# Side-chain requirements of a minibinder against a DNA primase/polymerase domain protein

The target is a DNA primase/polymerase bifunctional N-terminal domain-containing protein.

Target sequence: MALPKCTERCEAGDALLAGCSAYPALVREAWNLEALAPIRSGKAWLVVEAPLVASMQAHTRIHPEHRGPVVADPTLDTAWWLVPLDAVDELADLRMVTVQPVGWPLHCPPTGWPACGRFWLTRPDGSGQLTDPAVLAATFGPGGYRRPAEASA

Starting minibinder sequence: MTEEERRRAFDRNSQKLIDSIELFTGFVLEAAGSPDYPGLPEIARVFARALAAKLQRVIDIAEA

Predicted complex (target, then binder):
Amino acid sequence: MALPKCTERCEAGDALLAGCSAYPALVREAWNLEALAPIRSGKAWLVVEAPLVASMQAHTRIHPEHRGPVVADPTLDTAWWLVPLDAVDELADLRMVTVQPVGWPLHCPPTGWPACGRFWLTRPDGSGQLTDPAVLAATFGPGGYRRPAEASA
Amino acid sequence: MTEEERRRAFDRNSQKLIDSIELFTGFVLEAAGSPDYPGLPEIARVFARALAAKLQRVIDIAEA
């Protein structure tokens, strides 16, 4: 428990994430009101939409050095992965995921707390690290996620 | 819906529920062992609501 305080890491993550918005003060205000804040992709990252169960399994299998922020919404059975701007070519042909277009608004909770049923499965911690698209493609591509994609429709 | 179709739907949705229980509870238990999530109790409540909805879906299929 002598490591950097959780509060400081949440503040660093919140600051970095809000700074990705054209309107950081409005992002912070939404979080103070326990609401989601829309933040448009395209400046620092793109958004990859994937099934939640598959994403949680992938989350456990991807080494932290290659893993970036992931938003979860269990009500929608959906997760959203933040990836580098040049990730499209490696992910475009995967059936399990949708790479959202530039400018797509991700509705984000604050990094340390849920809001409106969403929370960060992998929290932004202020480092700016994003999920390695090659590792993500290996996880969601053929031979990656097997449970129970072969058994369910 | 035929009996066979209902049974297959029940099995599929039951397996989805089981998978979700395993993953959601595993996440909360692991995060609790490392108190880095100040909002963990609230996250656990989000999971609980989602699991209840999944269970309701299984019940609805069984009663169809």

All structures here are predicted, and every binding outcome is computed from them rather than measured.

## 1. F47D

Phe47, on the binder's second helix, rests against target Pro74 and Phe119. With F47D on the binder, predicted binding is far down from the baseline, the best design so far, which here is the starting sequence. The variant cannot be placed reliably on the target. A short, charged aspartate probably fails to cover these nonpolar rings and is costly to remove from water.

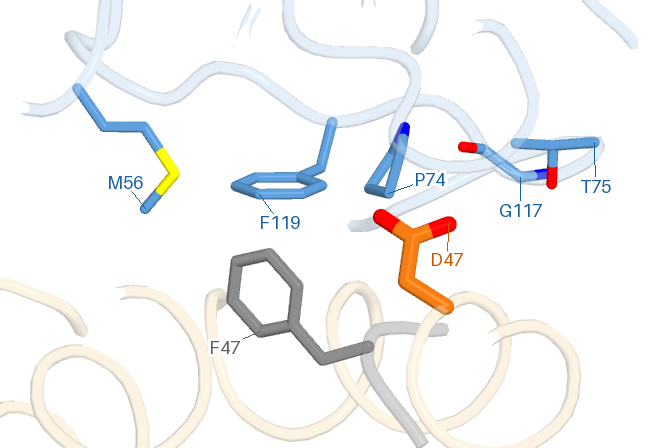
F47D laid onto the earlier pose near target Pro74 and Phe119, with the old side chain gray, the new one orange and target residues blue. Dashes in these pictures mark polar contacts in a single prediction; the text counts only contacts that most of the models share.

## 2. G39L

Gly39 begins the binder's second helix, where its backbone hydrogen-bonds to that of target Gly112. The predicted affinity conferred by G39L trails that of the baseline by a wide margin. No dependable bound arrangement emerges. Glycine lacks a side chain, and may permit a close approach or a backbone conformation that leucine does not.

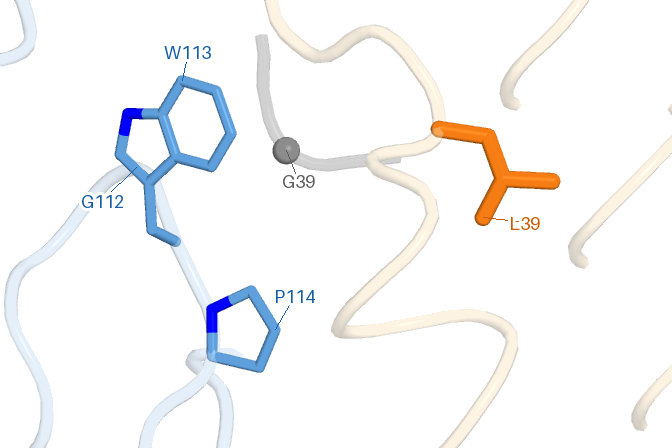
G39L laid onto the earlier pose beside target Gly112, Trp113 and Pro114.

## 3. G39W

G39W puts tryptophan in place of the same binder glycine, opposite target Gly112. When evaluated, the mutation severely hurts predicted binding. Again the binder's placement is uncertain, consistent with there being little room for a side chain where the two backbones meet.

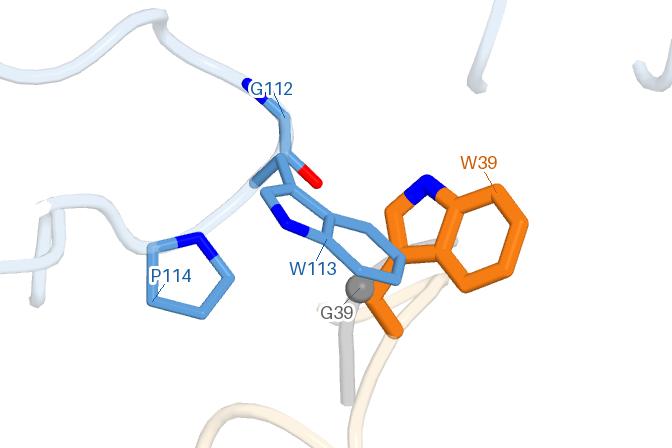
G39W with target Gly112, Trp113 and Pro114.

## 4. Y37F

Tyr37, in the loop between the binder's helices, hydrogen-bonds to the backbone of target Leu121. Once Y37F removes its hydroxyl, binding is expected to decrease sharply relative to the baseline. The model yields no trustworthy complex. A wholly nonpolar side chain may be a poor neighbor for the target's polar backbone groups.

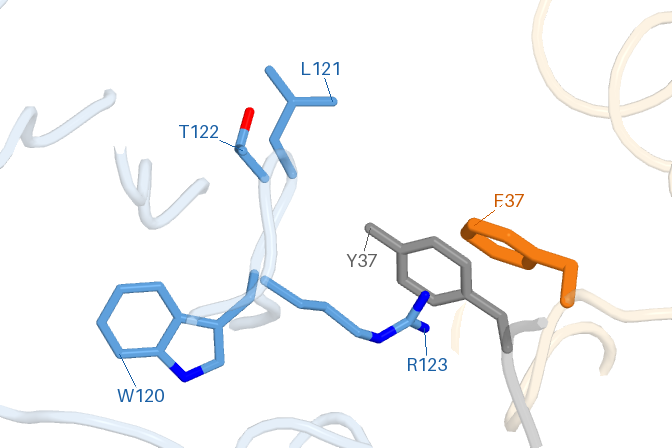
Y37F with target Trp120, Leu121 and Arg123.

## 5. F24L

Phe24, on the binder's first helix, contacts target Leu52, Met56 and Pro74. In a word, the prediction for F24L is worse than the baseline. Leucine only grazes target Met56. The binder's loop also adjusts: Asp36 meets target Cys6, while Tyr37 meets target Gly112 and loses its hydrogen bond to Leu121. The penalty may reflect this wider rearrangement as well as reduced local packing.

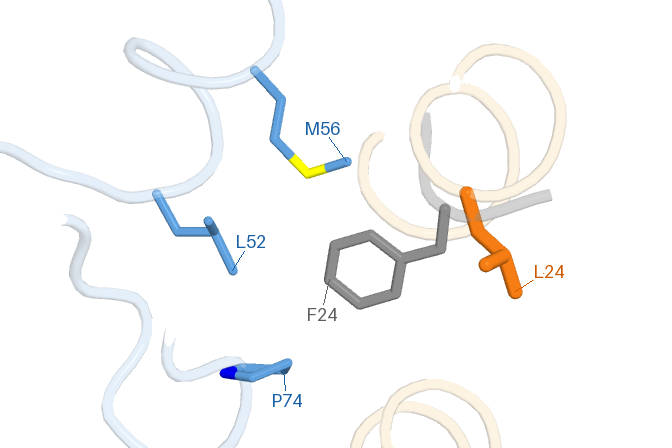
F24L with target Leu52, Met56 and Pro74.

## 6. P38F

Pro38 of the binder's loop nestles among target Cys6, Cys10, Gly112 and Trp113. Given P38F, modelled binding drops. Phenylalanine retains target Cys6 and Gly112 and forms a backbone hydrogen bond to Arg123, but binder Asp36, Tyr37 and Gly39 lose their hydrogen bonds to the target. Proline's compact ring probably both fits the site and holds the neighboring loop in shape.

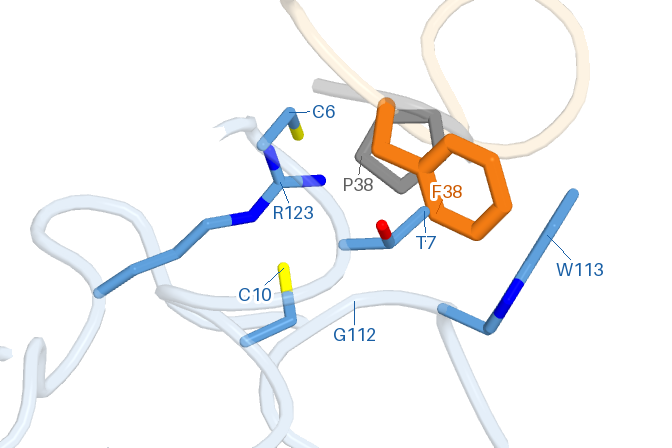
P38F with target Cys6, Cys10, Gly112, Trp113 and Arg123.

## 7. L23N

Leu23, on the binder's first helix, lies against Val53, Met56 and Gln57 of a target helix. With L23N on the binder, predicted binding is down from the baseline. Asparagine still reaches target Val53 and Met56, but binder Phe24 loses its packing, and new contacts from binder Pro38 and Lys54 do not compensate. A polar amide seems ill suited to this largely hydrophobic surface.

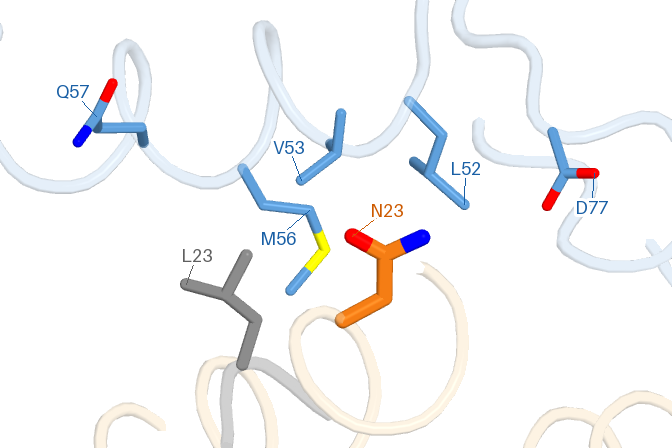
L23N with target Val53, Met56 and Gln57.

## 8. V46I

Val46, on the binder's second helix, touches target Pro74, Pro114 and Gly117. The computed affinity conferred by V46I exceeds that of the baseline. Isoleucine keeps these partners and also reaches target Phe119, although binder Phe24 parts from target Pro74. The extra carbon probably fills nonpolar space while preserving valine's branched shape. V46I is carried forward as the new baseline.

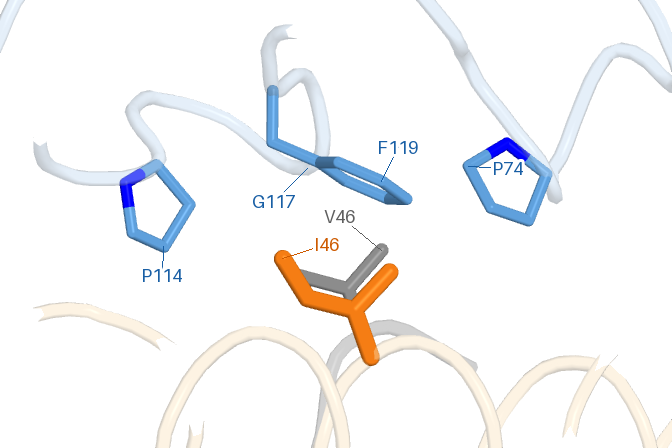
V46I with target Pro74, Pro114, Gly117 and Phe119.

## 9. F24Y

In the V46I baseline, binder Phe24 contacts target Leu52 and Met56. Evaluation of F24Y indicates that it neither helps nor hurts predicted binding appreciably. Tyrosine has the same partners, suggesting that its ring serves equally well and its hydroxyl adds little. The baseline keeps phenylalanine.

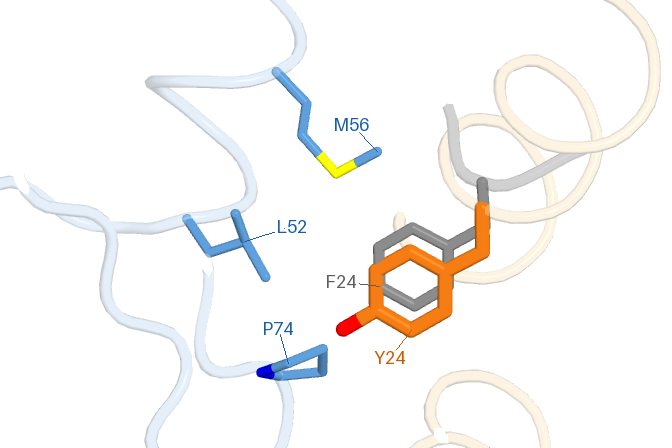
F24Y with target Leu52, Met56 and Pro74.

## 10. A62L

Ala62, near the end of the binder's second helix, has no persistent contact with the target. With A62L in place, binding is expected to stay about level with the baseline. Leucine likewise stays clear of the target, which probably explains the indifference, although binder Phe27 loses touch with target Phe119. The mutation is not retained.

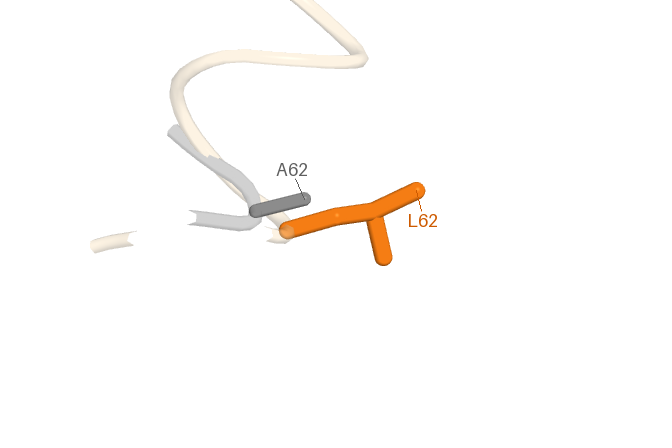
A62L, with no target residue near enough to be drawn.

## 11. F24I

F24I replaces the binder ring lying against target Leu52 and Met56 with a branched aliphatic group. In a word, the predicted effect is neutral, and the baseline stands. Isoleucine merely brushes target Met56, and binder Leu23 and Phe27 lose some packing. However, binder Glu30 gains a salt bridge to target Arg67, and binder Pro35 engages target Arg9 and Arg123. These gains may offset the losses in a way that those of F24L, on the earlier baseline, do not.

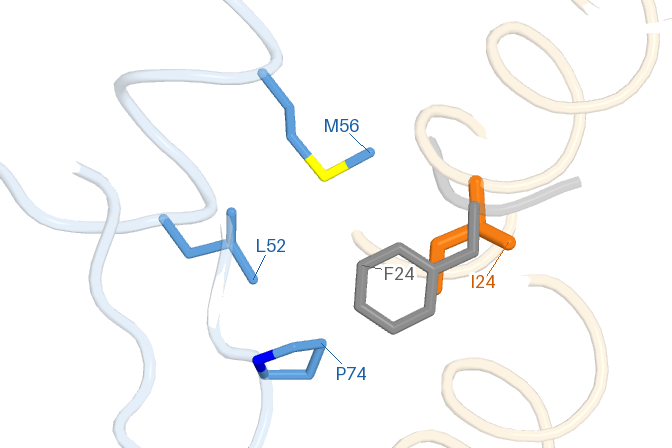
F24I with target Leu52, Met56 and Pro74.

## 12. Y37W

In the current baseline, binder Tyr37 hydrogen-bonds to the backbone of target Trp120 and leans on Arg123. Given Y37W, modelled binding stays roughly level, so tyrosine remains. Tryptophan keeps the Arg123 contact without the hydrogen bond. Elsewhere, binder Phe47 gains target Met56 and binder Phe27 loses target Phe119. The hydrogen bond thus appears dispensable here, perhaps because the larger, partly polar indole compensates.

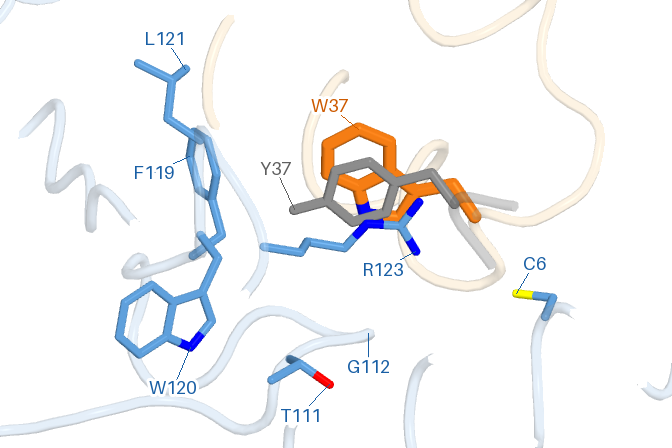
Y37W with target Gly112, Trp120, Leu121 and Arg123.

## 13. K16D

Lys16, on the binder's first helix, makes no lasting target contact. With the charge reversal K16D on the binder, predicted binding is up from the baseline. Aspartate only skims target Val53, while binder Phe27 and Ala50 loosen from target Phe119 and Pro74, respectively. These contacts do not explain the gain, though a longer-range electrostatic effect is possible. The baseline becomes V46I+K16D.

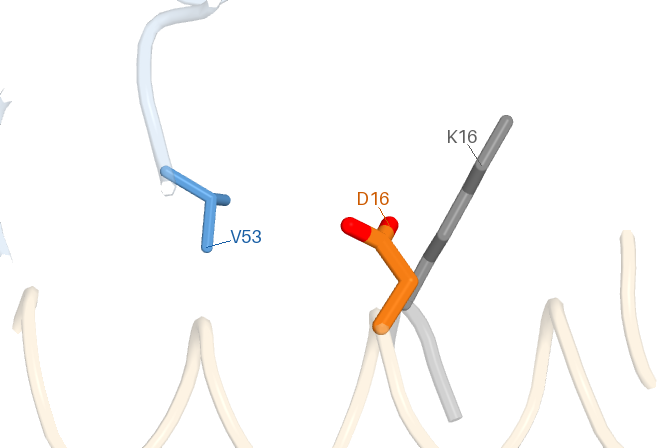
K16D with target Val53.

## 14. A50Y

Ala50, on the binder's second helix, now makes only glancing contact with target Pro74. The predicted affinity conferred by A50Y trails that of the baseline. Tyrosine reaches target Leu52, Pro74 and Asp77, hydrogen-bonding to the last, but binder Leu23 loses target Val53 and binder Phe47 loses target Pro74. The bulky ring may make its own contacts at the cost of displacing more useful ones.

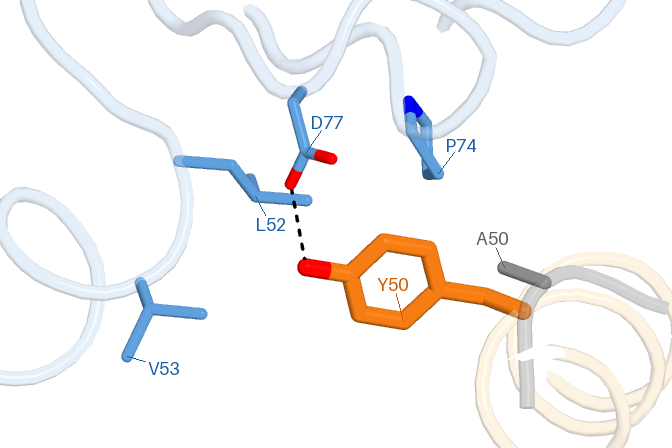
A50Y with target Leu52, Val53, Pro74 and Asp77.

## 15. G39Y

Binder Gly39 still pairs backbone to backbone with target Gly112. When G39Y is evaluated, it hurts predicted binding. Tyrosine lies against target Gly112, Trp113 and Pro114, but the backbone hydrogen bond disappears. Binder Asp36 also loses target Cys6, and binder Tyr37 loses target Gly112 and Trp120. As with leucine and tryptophan, added bulk probably keeps the adjoining loop from seating.

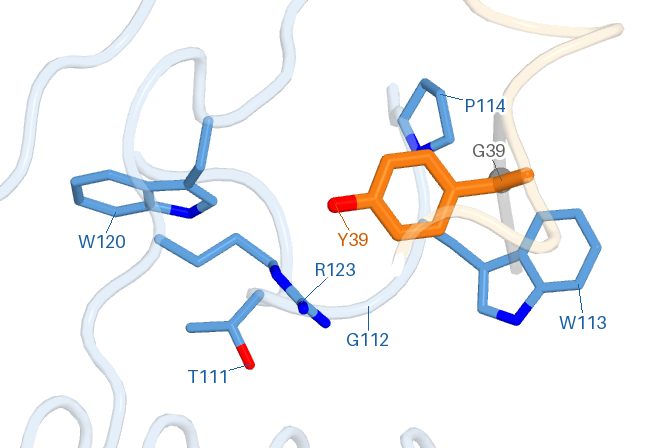
G39Y with target Gly112, Trp113, Pro114 and Trp120.

## 16. Y37R

Binder Tyr37 here contacts target Gly112 and Arg123 and hydrogen-bonds to the Trp120 backbone. Once Y37R is introduced, binding is expected to stay close to the baseline, which is unchanged. Arginine hydrogen-bonds to the backbones of target Trp120 and Leu121 but sits against the like-charged Arg123. Binder Asp36 gains a salt bridge to that residue, while the loop sheds some cysteine contacts and the hydrogen bond from binder Gly39. Gains and costs plausibly cancel.

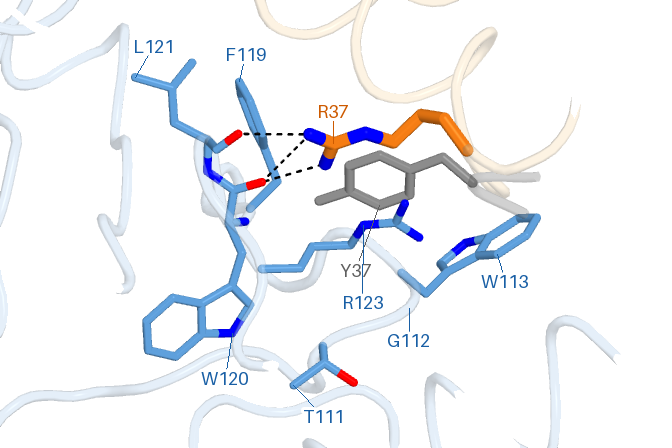
Y37R with target Gly112, Trp120, Leu121 and Arg123.

## 17. F24Y on V46I+K16D

Binder Phe24 continues to rest on target Leu52 and Met56. Given F24Y in this background, computed binding stays about level, and the mutation is not kept. Tyrosine contacts only target Met56, while binder Ala50 regains target Pro74 and binder Asp36 loses target Cys6. Once more, the hydroxyl seems tolerated without being useful.

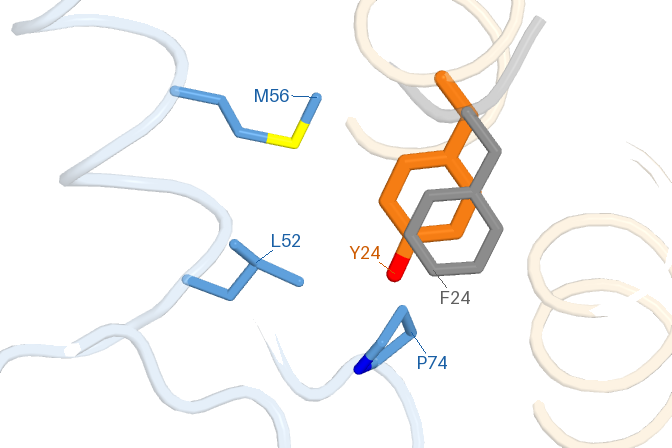
F24Y with target Leu52, Met56 and Pro74.

## The final design and what the target favors

The best design overall is V46I+K16D, which is predicted to bind far better than the starting minibinder.

Final sequence: MTEEERRRAFDRNSQDLIDSIELFTGFVLEAAGSPDYPGLPEIARIFARALAAKLQRVIDIAEA

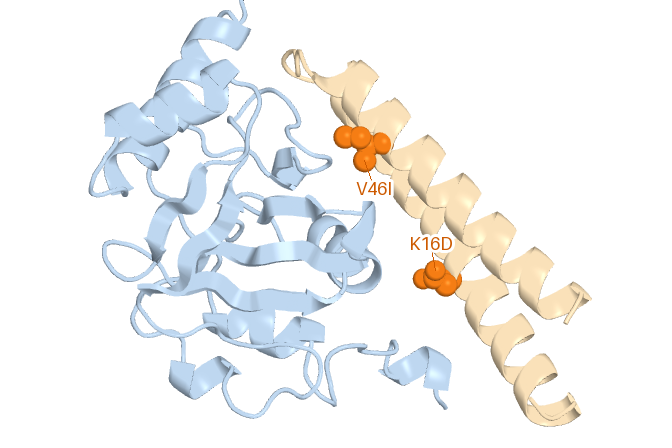
The whole final complex, with the target pale blue, the binder pale orange and the K16D and V46I side chains as orange spheres.

The predictions favor a hydrophobic face across both binder helices. On the first, Leu23, Phe24 and Phe27 surround target Met56. Position 23 prefers leucine to asparagine, while position 24 accepts phenylalanine or tyrosine and gives mixed results with aliphatic residues. On the second, Ile43, Ile46 and Phe47 cover target Pro74, Pro114 and Phe119. Isoleucine is favored over valine at 46, and aspartate is strongly disfavored at 47. The roles of binder Phe27 and Ile43 are inferred from contacts alone.

Between the helices, the predictions favor a compact turn, with binder Pro38 and Gly39 close against target Gly112. Binder position 37 accepts large side chains bearing a polar group (tyrosine, tryptophan or arginine), whereas phenylalanine fares badly, albeit on a different baseline. At the edge of the interface, aspartate is favored over lysine at binder position 16, for reasons that remain unclear.

The changes to avoid, on these predictions, are polar residues in the hydrophobic face at binder positions 23 and 47, and bulky ones at 38, 39 and 50, where new local contacts can come at the expense of the surrounding fit.